# Shaping a minibinder against an Alistipes hydrolase

Let's begin with a histidine. It sits in a loop of our target, a metal-dependent hydrolase from Alistipes sp. CAG:29, offering hydrogen bonds beside a stretch of hydrophobic strands. Facing it was a 69-residue, three-helix minibinder.

The target sequence: MLTPRSEILCDRTSAEAFEMNCYTMRPGSVATPLEGVKVEAVAAYNTSPEHRQFHPRAREDCGYVLTVGGTRIYIAGDTEPTPELKVLRNIDIAFLPVNQPYTMTVDQAVQAVKALAPTIFYPYHYGQVEEKTDLDRLVSELEGVTEVRIRPME

The starting binder: MSLEALLALILLNVMKDDVNYELIRIVADAVADARGDKEDKEEVIKMAIKKYKKFMKKFKKAKKKKKKQ

Co-folded model of the target and the binder:
């Protein structure tokens, strides 16, 4: 049961960064924070040897699957394609990170989307960081696979 | 927990600095459809974004403070 102070769901890394009390989620955790809303925590980490240090598995960072009204929405967090991602089923809408060098390359995002087979895919984190994401290639390689939606970031 | 708080937490936990507000709209739409509360979703979205921005302001202040230590 959540306490009155615990109005936030987050992984340990986020709780420490925001200096907030939260109901701590770990990979595999399931919560129903609101009637009709199920939240499942999914491990978020980098798998490639070159980038593993950016998002190490041992930190237990999370992405989430939200199940609301029969719609399943996957928000990956900061991750490369993981075994945990590849076994997710019935994902209707996927939000996957594509900021280089920290998260997915275009090739990795294509791999992840093909594994998830969502109806709609929203790339995020493609802003002006160290390396610009080739969104045109991402869209072209996913033609006929999913509806890719590019939306303005803030 | 309220819906706007949940939406704000999703933005904080996952999107962080590089926000995609479409997630908030998708979840709000799905909940409104499931509950039949069609007119409330725009207020919920507005409140969620406001709450998220408030938390991000605190987060940036805290991060700046830790760097000085």
């Amino acid at each position: 049961m959540l306490t009155p102070r615990s109005e936030i769901l987050c992984d340990r890394t986020s709780a420490e960064a925001f200096e907030m009390n939260c109901y701590t989620m770990r990979p595999g955790s399931v919560a129903t924070p609101l009637e009709g809303v199920k939240v499942e925590a999914v491990a978020a980490y980098n798998t490639s040897p070159e980038h593993r240090q950016f998002h190490p598995r041992a930190r237990e960072d999370c992405g989430y699957v939200l199940t609301v009204g029969g719609t399943r929405i996957y928000i990956a967090g900061d991750t490369e394609p993981t075994p945990e991602l590849k076994v997710l089923r019935n994902i209707d809408i996927a939000f996957l990170p594509v900021n280089q060098p920290y998260t997915m390359t275009v090739d990795q995002a294509v791999q992840a989307v093909k594994a998830l087979a969502p109806t709609i895919f929203y790339p995020y984190h493609y802003g002006q960081v160290e390396e610009k994401t080739d969104l045109d290639r991402l869209v072209s390689e996913l033609e006929g696979v999913t509806e890719v939606r590019i939306r303005p970031m803030e | 927990m309220s819906l706007e708080a949940l939406l704000a937490l999703i933005l904080l936990n996952v999107m962080k600095d590089d926000v995609n507000y479409e997630l908030i709209r998708i979840v709000a739409d799905a909940v409104a459809d499931a509950r039949g509360d069609k007119e409330d979703k725009e207020e919920v979205i507005k409140m969620a974004i406001k709450k998220y921005k408030k938390f991000m302001k605190k987060f940036k202040k805290a991060k700046k403070k830790k760097k000085k230590q």

Every structure and every verdict on binding here was computed, and none was measured. Each trial applied mutations to the best binder so far, which we'll call the baseline.

## The histidine loop and the first helix

Trial 1 was D18R+N20E, in the loop after the binder's first helix. Asp18 had hydrogen-bonded to target His125, while Asn20 only grazed the surface. Predicted binding was much stronger, and this became the baseline. In a shifted pose, Glu20 took over the bonds to His125 and Arg18 formed a salt bridge with target Asp78. The pair probably matched the local charges better.

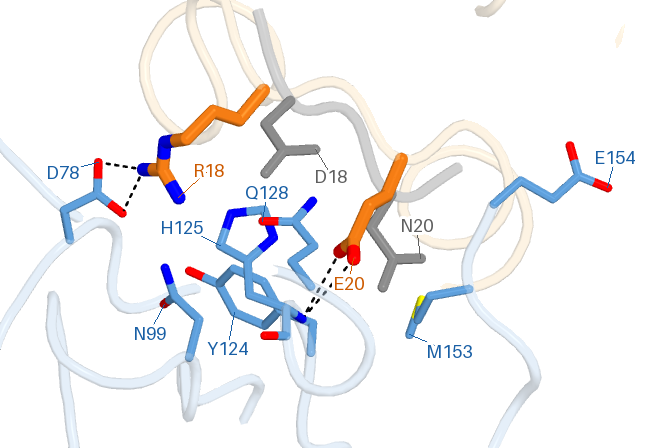
D18R+N20E near target Asp78 and His125, with the poses overlaid, old side chains gray, new ones orange and target residues blue. Each close-up shows one of several predicted models, with close polar atoms joined by dashes; the description keeps to bonds found in a majority of the models.

Trial 2 brought L12F+K53R. Binder Leu12 had rested on target Phe18, and Lys53 had no lasting partner. The variant was expected to be a stronger binder, so both mutations were carried forward. Phe12 touched target Ser14 as well as Phe18, while Arg53 stayed unengaged. The broader aromatic surface is a plausible explanation, though it was never tested alone.

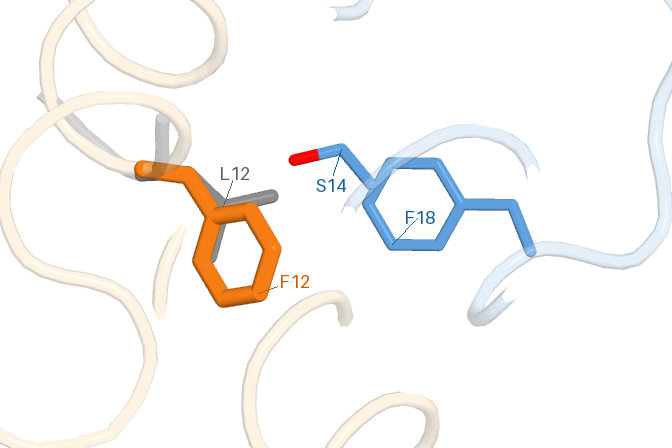
L12F beside target Ser14 and Phe18.

In trial 3, I10M+A34T changed residues lying against target Tyr64 and against Val68 and Thr71, respectively. Predicted binding was far weaker. No reliable pose emerged, so we can only guess that flexible methionine or branched threonine fitted poorly.

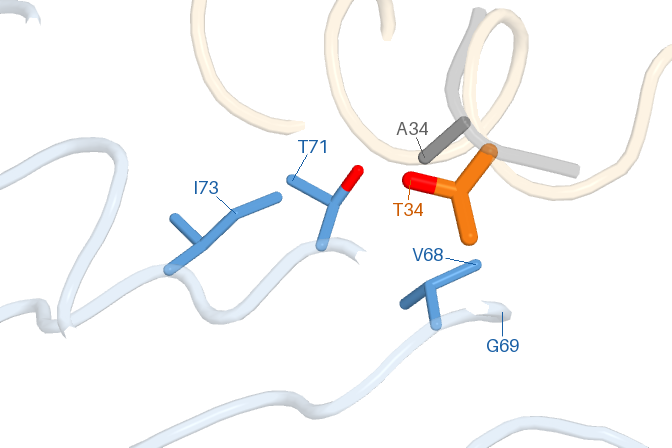
A34T overlaid near target Val68 and Thr71.

Trial 4 tried N13Q+V44L. Binder Asn13 had hydrogen-bonded to the backbone of target Leu9 and Asp11, and also to Ser14 and Tyr64; Val44 had no steady contact. The pair was predicted to be harmless, but the baseline stayed. Gln13 held just the backbone bonds, suggesting that the other two were dispensable here. Leu44 found no partner.

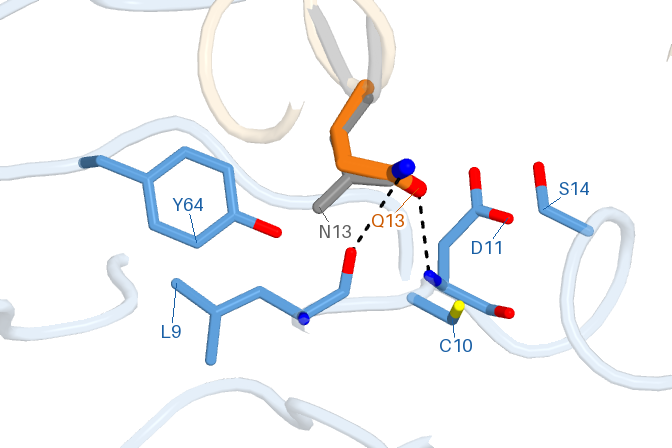
N13Q among target Leu9, Asp11, Ser14 and Tyr64.

Trial 5 put two aromatics into helix 1, L6Y+V14F. Leu6 had covered target Pro33, Leu34 and Val37, and Val14 had met Tyr64 and Ile75. This variant was expected to be a much weaker binder. The pose moved, Tyr6 lost steady contact, and Phe14 retained only Ile75. Perhaps the rings were too bulky to let the helix settle.

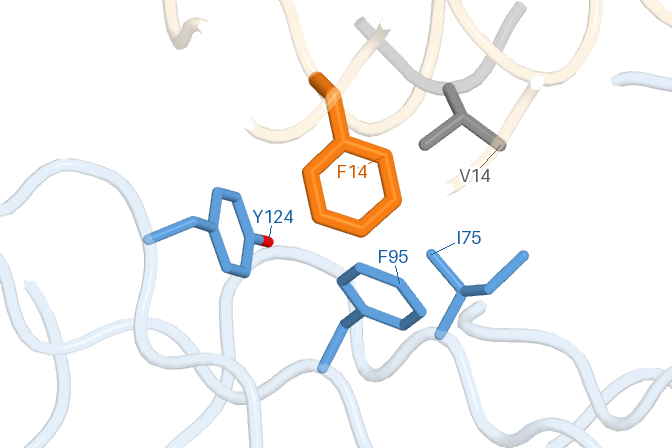
V14F near target Ile75, Phe95 and Tyr124, with the poses overlaid.

For trial 6, take L11H+K16R. Binder Leu11 had brushed target Ile75, and Lys16 had paired with target Asp11 and touched Thr13. Predicted binding became much weaker. With no trustworthy pose, the cause stayed open: histidine may have disliked hydrophobic surroundings, or arginine may have upset the salt bridge's geometry.

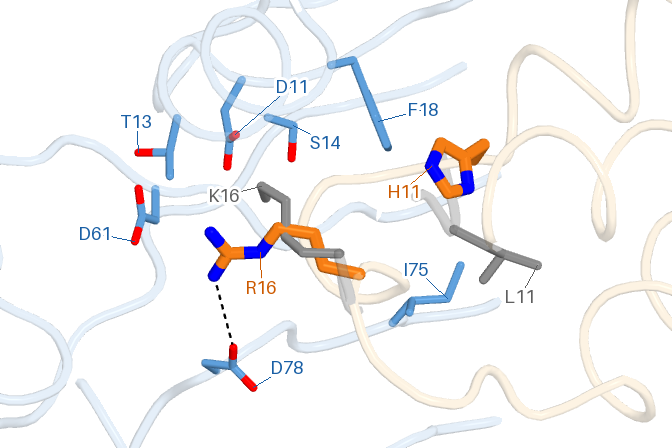
L11H+K16R with target Asp11, Thr13 and Ile75.

Trial 7 was L3K+K66A. Binder Leu3 had leaned on target Leu34, whereas Lys66 had no steady partner in this baseline. The combination was predicted to be very harmful and gave no dependable pose. Putting a charge against that leucine is the natural suspect.

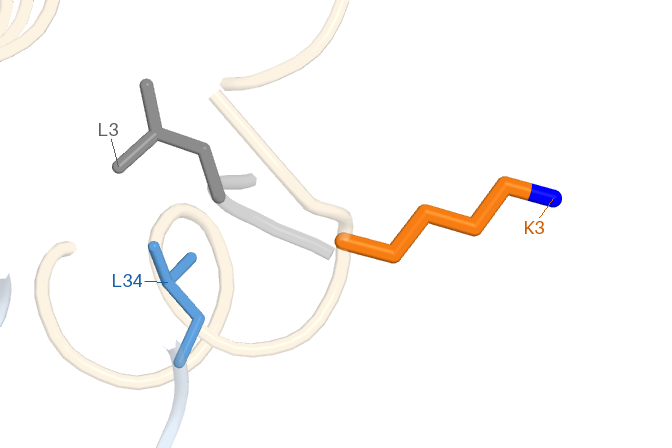
L3K beside target Leu34.

## The hydrophobic strands and their edges

Trial 8 combined L6W+I26D. Leu6 had sat on the target's Pro33 patch, and Ile26, in helix 2, had spanned target Phe95, Tyr122, Arg151 and Met153. Predicted binding was weaker. Trp6 reached target Val39 and Leu66 but left Leu34, while Asp26 gained a salt bridge to Arg151 and lost Met153. That bridge may not have repaid the cost of placing a charge against aromatic rings.

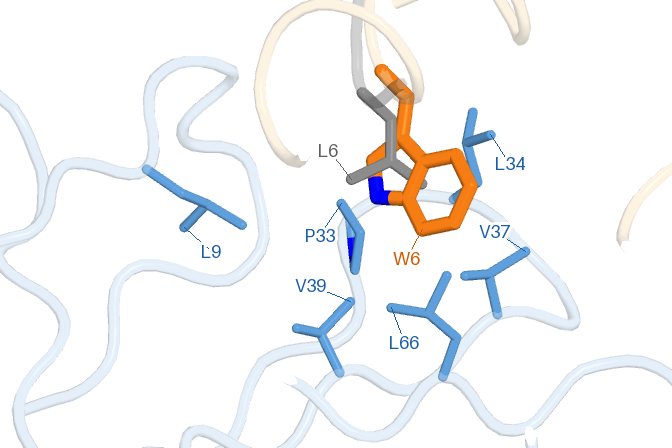
L6W among target Pro33, Leu34, Val37, Val39 and Leu66.

In trial 9, L3R+V14L altered the binder's contacts with target Leu34 and with Tyr64 and Ile75. The result was expected to be a far weaker binder, and its placement was uncertain. Both a charge at position 3 and extra bulk at 14 echoed earlier losses, so either could have been responsible.

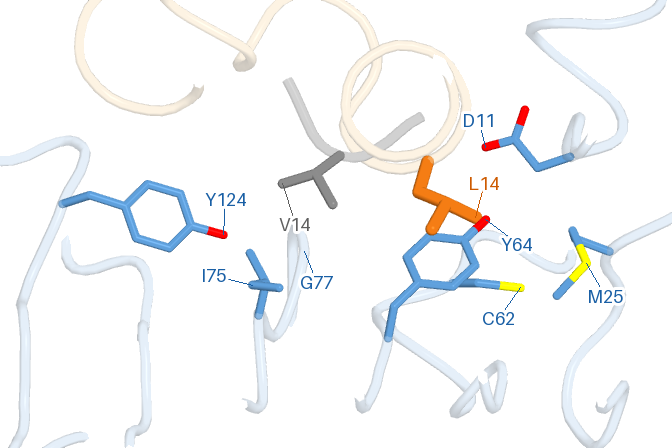
V14L overlaid near target Tyr64, Ile75 and Tyr124.

Trial 10 made three mutations in helix 2, E22D+L23M+R35Q. Glu22 had formed a salt bridge with target Arg151, Leu23 had touched Phe95 and Tyr124, and Arg35 had met Val68. Predicted binding was essentially unchanged, and none was adopted. Asp22 traded the bridge for bonds to the backbone of target Glu154, Met23 added Met153, and Gln35 kept Val68. Gains and losses may simply have balanced.

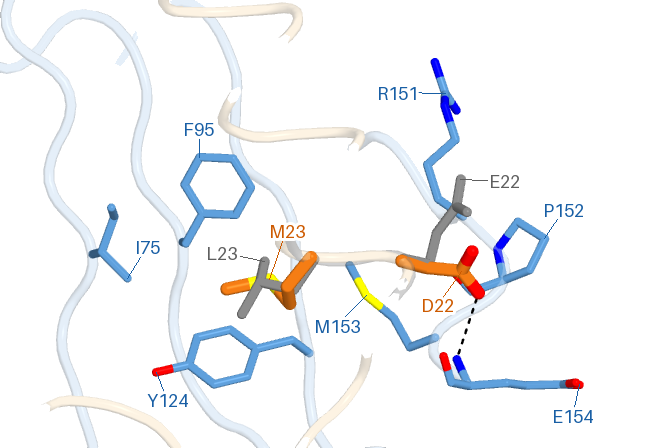
E22D+L23M near target Phe95, Tyr124, Arg151 and Glu154.

Next came trial 11, N13Q+E22N+A34I. Asn13 had held its hydrogen-bond network, Glu22 its bridge to target Arg151, and Ala34 its place against Val68 and Thr71. Together these were predicted to be very harmful. The binder shifted: Gln13 disengaged, Asn22 bonded to the backbone of target Pro152, and Ile34 landed around Ile93 and Ile120. Since glutamine had been tolerated before, crowding at position 34 is a reasonable suspicion.

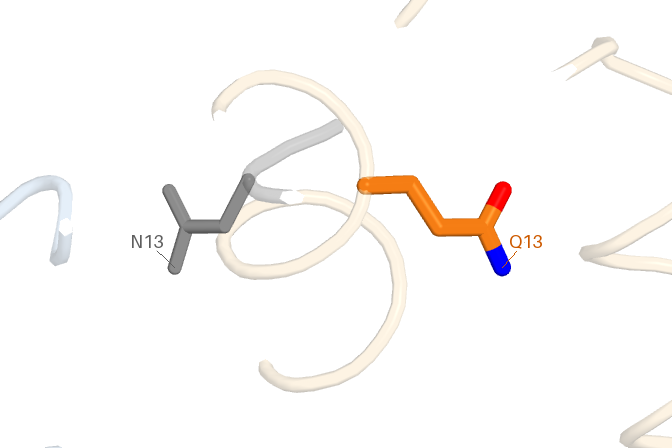
N13Q with the poses overlaid and no target residue near enough to draw.

Trial 12 shortened two side chains with E22D+V27A. Glu22 had paired with target Arg151, and Val27 had nestled against Ile75 and Phe95. We got what was expected to be a weaker binder. Asp22 sat near the like charge of target Glu154, and Ala27 scarcely reached Phe95. Given trial 10's tolerance of aspartate, lost hydrophobic packing seems the likelier cause.

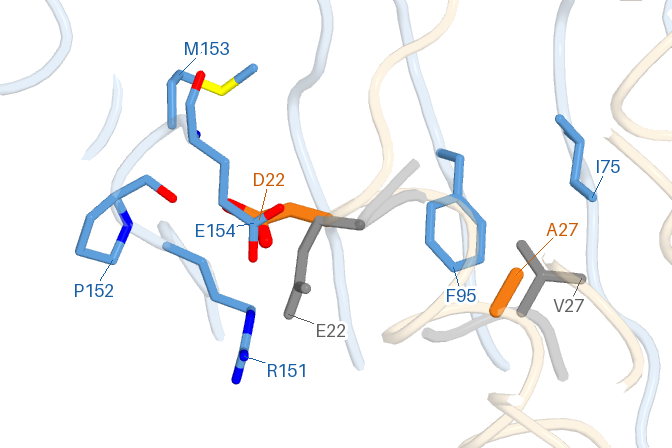
E22D+V27A near target Ile75, Phe95, Arg151 and Glu154.

Trial 13 was M1Y+R18H+I26W. Binder Met1 had touched target Leu9, Arg18 had bridged to Asp78, and Ile26 had covered the patch around Phe95. Predicted binding was far weaker. Tyr1 made new bonds to the backbone of target Glu7 and Leu9, but His18 lost the salt bridge and Trp26 lost Met153. Those losses, plus a loosened Asn13, probably outweighed the gain.

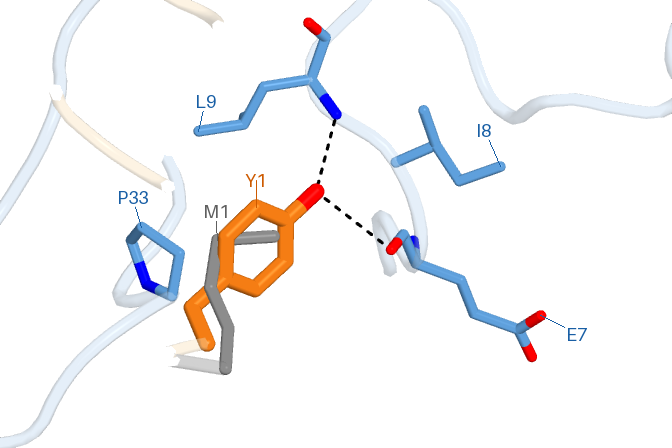
M1Y beside target Glu7, Ile8, Leu9 and Pro33.

## The polar contacts at either end of the site

Trial 14 introduced L9R+N13Y. Binder Leu9 had only skimmed target residues 7 to 10, while Asn13 had bonded to the backbone there and at Asp11. The pair was predicted to be severely harmful. Arg9 touched target Phe18, Tyr13 made only glancing contacts, and binder Lys16 lost its salt bridge. A large ring presumably could not reproduce the small amide's bonds.

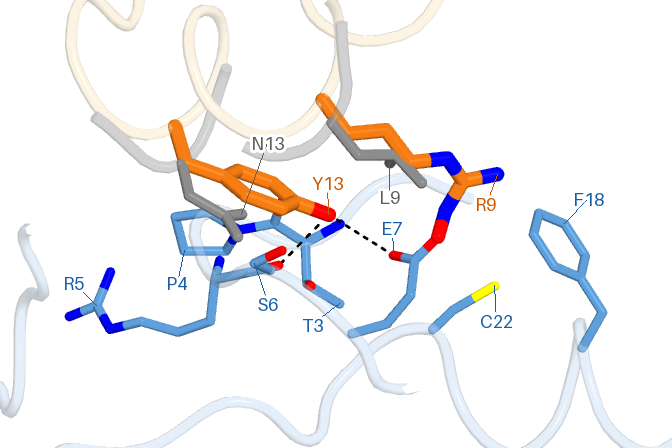
L9R+N13Y with target Glu7, Phe18 and Cys22.

In trial 15 we saw N13H+E20V+K66Y. Asn13 had bonded around target Asp11, Glu20 had bonded to His125, and Lys66 had been free. Predicted binding was again much weaker. In an altered pose, His13 merely touched target Tyr64, Val20 disengaged, and Tyr66 met Ala17. Removing two sets of hydrogen bonds together likely cost too much.

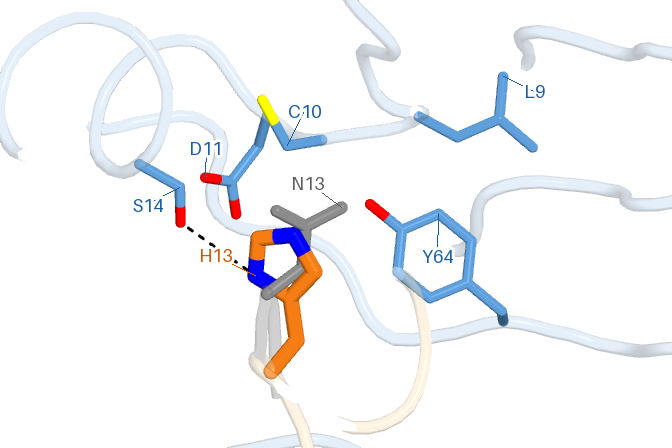
N13H among target Leu9, Asp11 and Tyr64.

Trial 16, E20D+E22N, replaced the glutamates that had engaged target His125 and Arg151. It was predicted to be harmless, with no gain to carry forward. Asp20 gave up His125 and took over the bridge to Arg151, while Asn22 bonded to the backbone of target Pro152. This corner apparently accepted more than one polar arrangement.

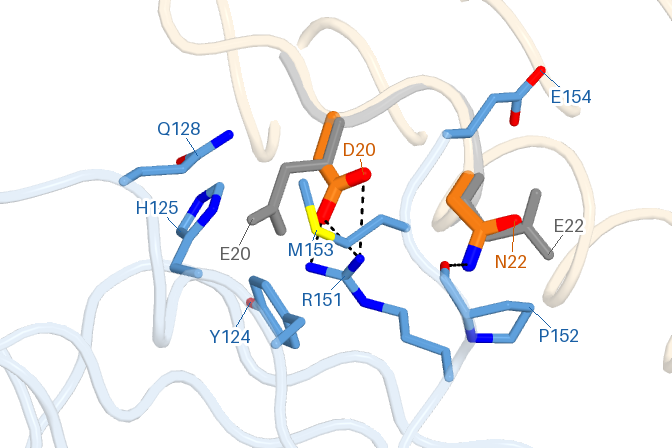
E20D+E22N near target His125, Arg151 and Pro152.

Trial 17 touched all three helices with L9N+E22D+F59Y. Binder Leu9 had made only marginal contact, Glu22 had bridged to target Arg151, and Phe59 had rested on Ala17. This variant was expected to be a stronger binder and became the baseline. Asn9 bonded to the backbone of target Leu9, and Tyr59 added Phe18. Asp22 and neighbouring Tyr21 bonded to the backbone of target Glu154, despite its negative charge. Those last bonds had also appeared in trial 10 without benefit, so positions 9 and 59 may have mattered, though neither was isolated.

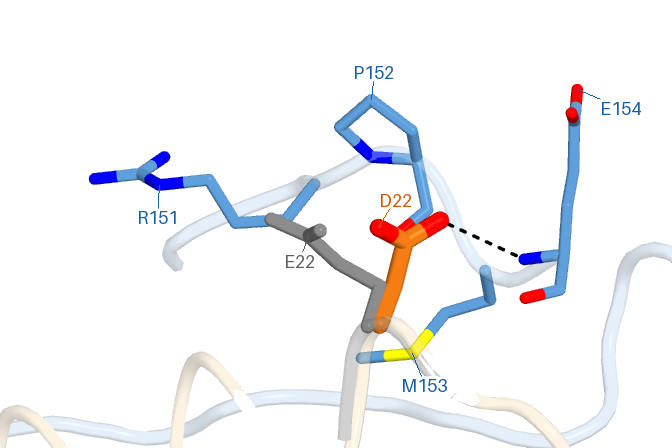
E22D beside target Arg151, Pro152, Met153 and Glu154.

Trial 18 applied N13Q+I26T. Asn13 had bonded to target Tyr64 and the nearby backbone, and Ile26 had spanned Phe95, Tyr122, Arg151 and Met153. Predicted binding was weaker. Gln13 kept the backbone bonds and swapped its Tyr64 bond for Ser14, while Thr26 lost Met153, as aspartate and tryptophan had. Neighbouring contacts also loosened, hinting that isoleucine helped seat helix 2.

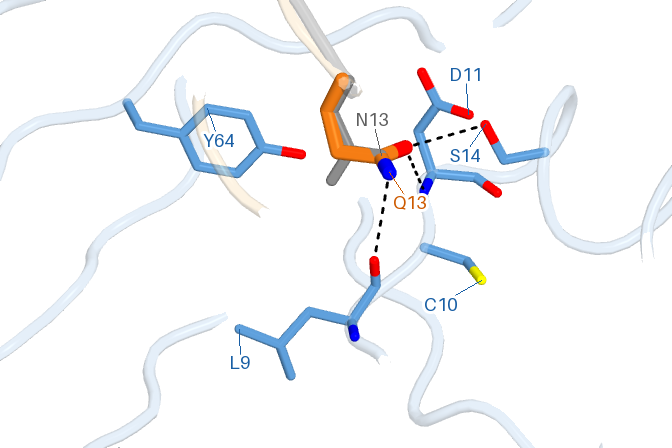
N13Q with target Leu9, Asp11, Ser14 and Tyr64.

Trial 19 was N13Q+A34L+D37L. Asn13 had held the same network, Ala34 had met target Val68 and Thr71, and binder Asp37 had no steady partner. The trio was predicted to be very harmful. Gln13 kept its backbone bonds, Leu34 kept both neighbours, and Leu37 stayed unengaged, so the contacts explain little. Still, every variant that enlarged position 34 had fared poorly.

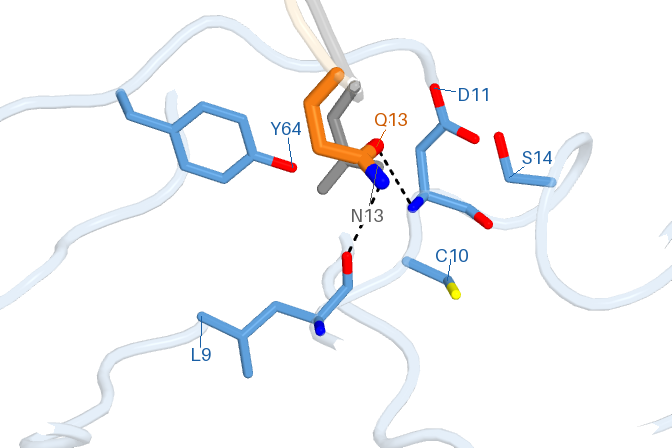
N13Q near target Leu9, Cys10, Asp11 and Tyr64.

## The whole interface

The best design came from trial 17 and carried L9N+L12F+D18R+N20E+E22D+K53R+F59Y. It was expected to be a much stronger binder than the start, with a confidently modelled interface.

Its sequence: MSLEALLANILFNVMKDRVEYDLIRIVADAVADARGDKEDKEEVIKMAIKKYRKFMKKYKKAKKKKKKQ

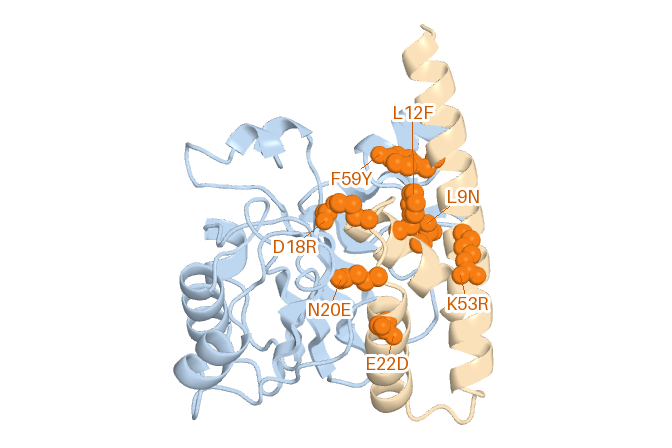
The whole complex, with the target pale blue, the binder pale orange and side chains that differ from the start as orange spheres.

So what does this target want? Remembering that mutations always came in groups, the predictions favor modest hydrophobic side chains along the first two helices. Binder Leu3 and Leu6 covered the patch around target Leu34, Ile10 and Val14 met Tyr64, and Leu23, Ile26 and Val27 gathered around Phe95. Alanine suited position 34. Aromatics found room at binder positions 12 and 59, against target Phe18.

Around that core, the predictions favor well-placed polar groups: small amides at binder positions 9 and 13 for the target's backbone, Lys16 for target Asp11, and Arg18 for target Asp78. An acid at position 20 could engage target His125 or Arg151, and position 22 accepted several polar residues.

They argue against a positive charge at binder position 3, rings at 6 or 13, extra bulk at 14 or 34, a smaller side chain at 27, and polar or oversized replacements for Ile26.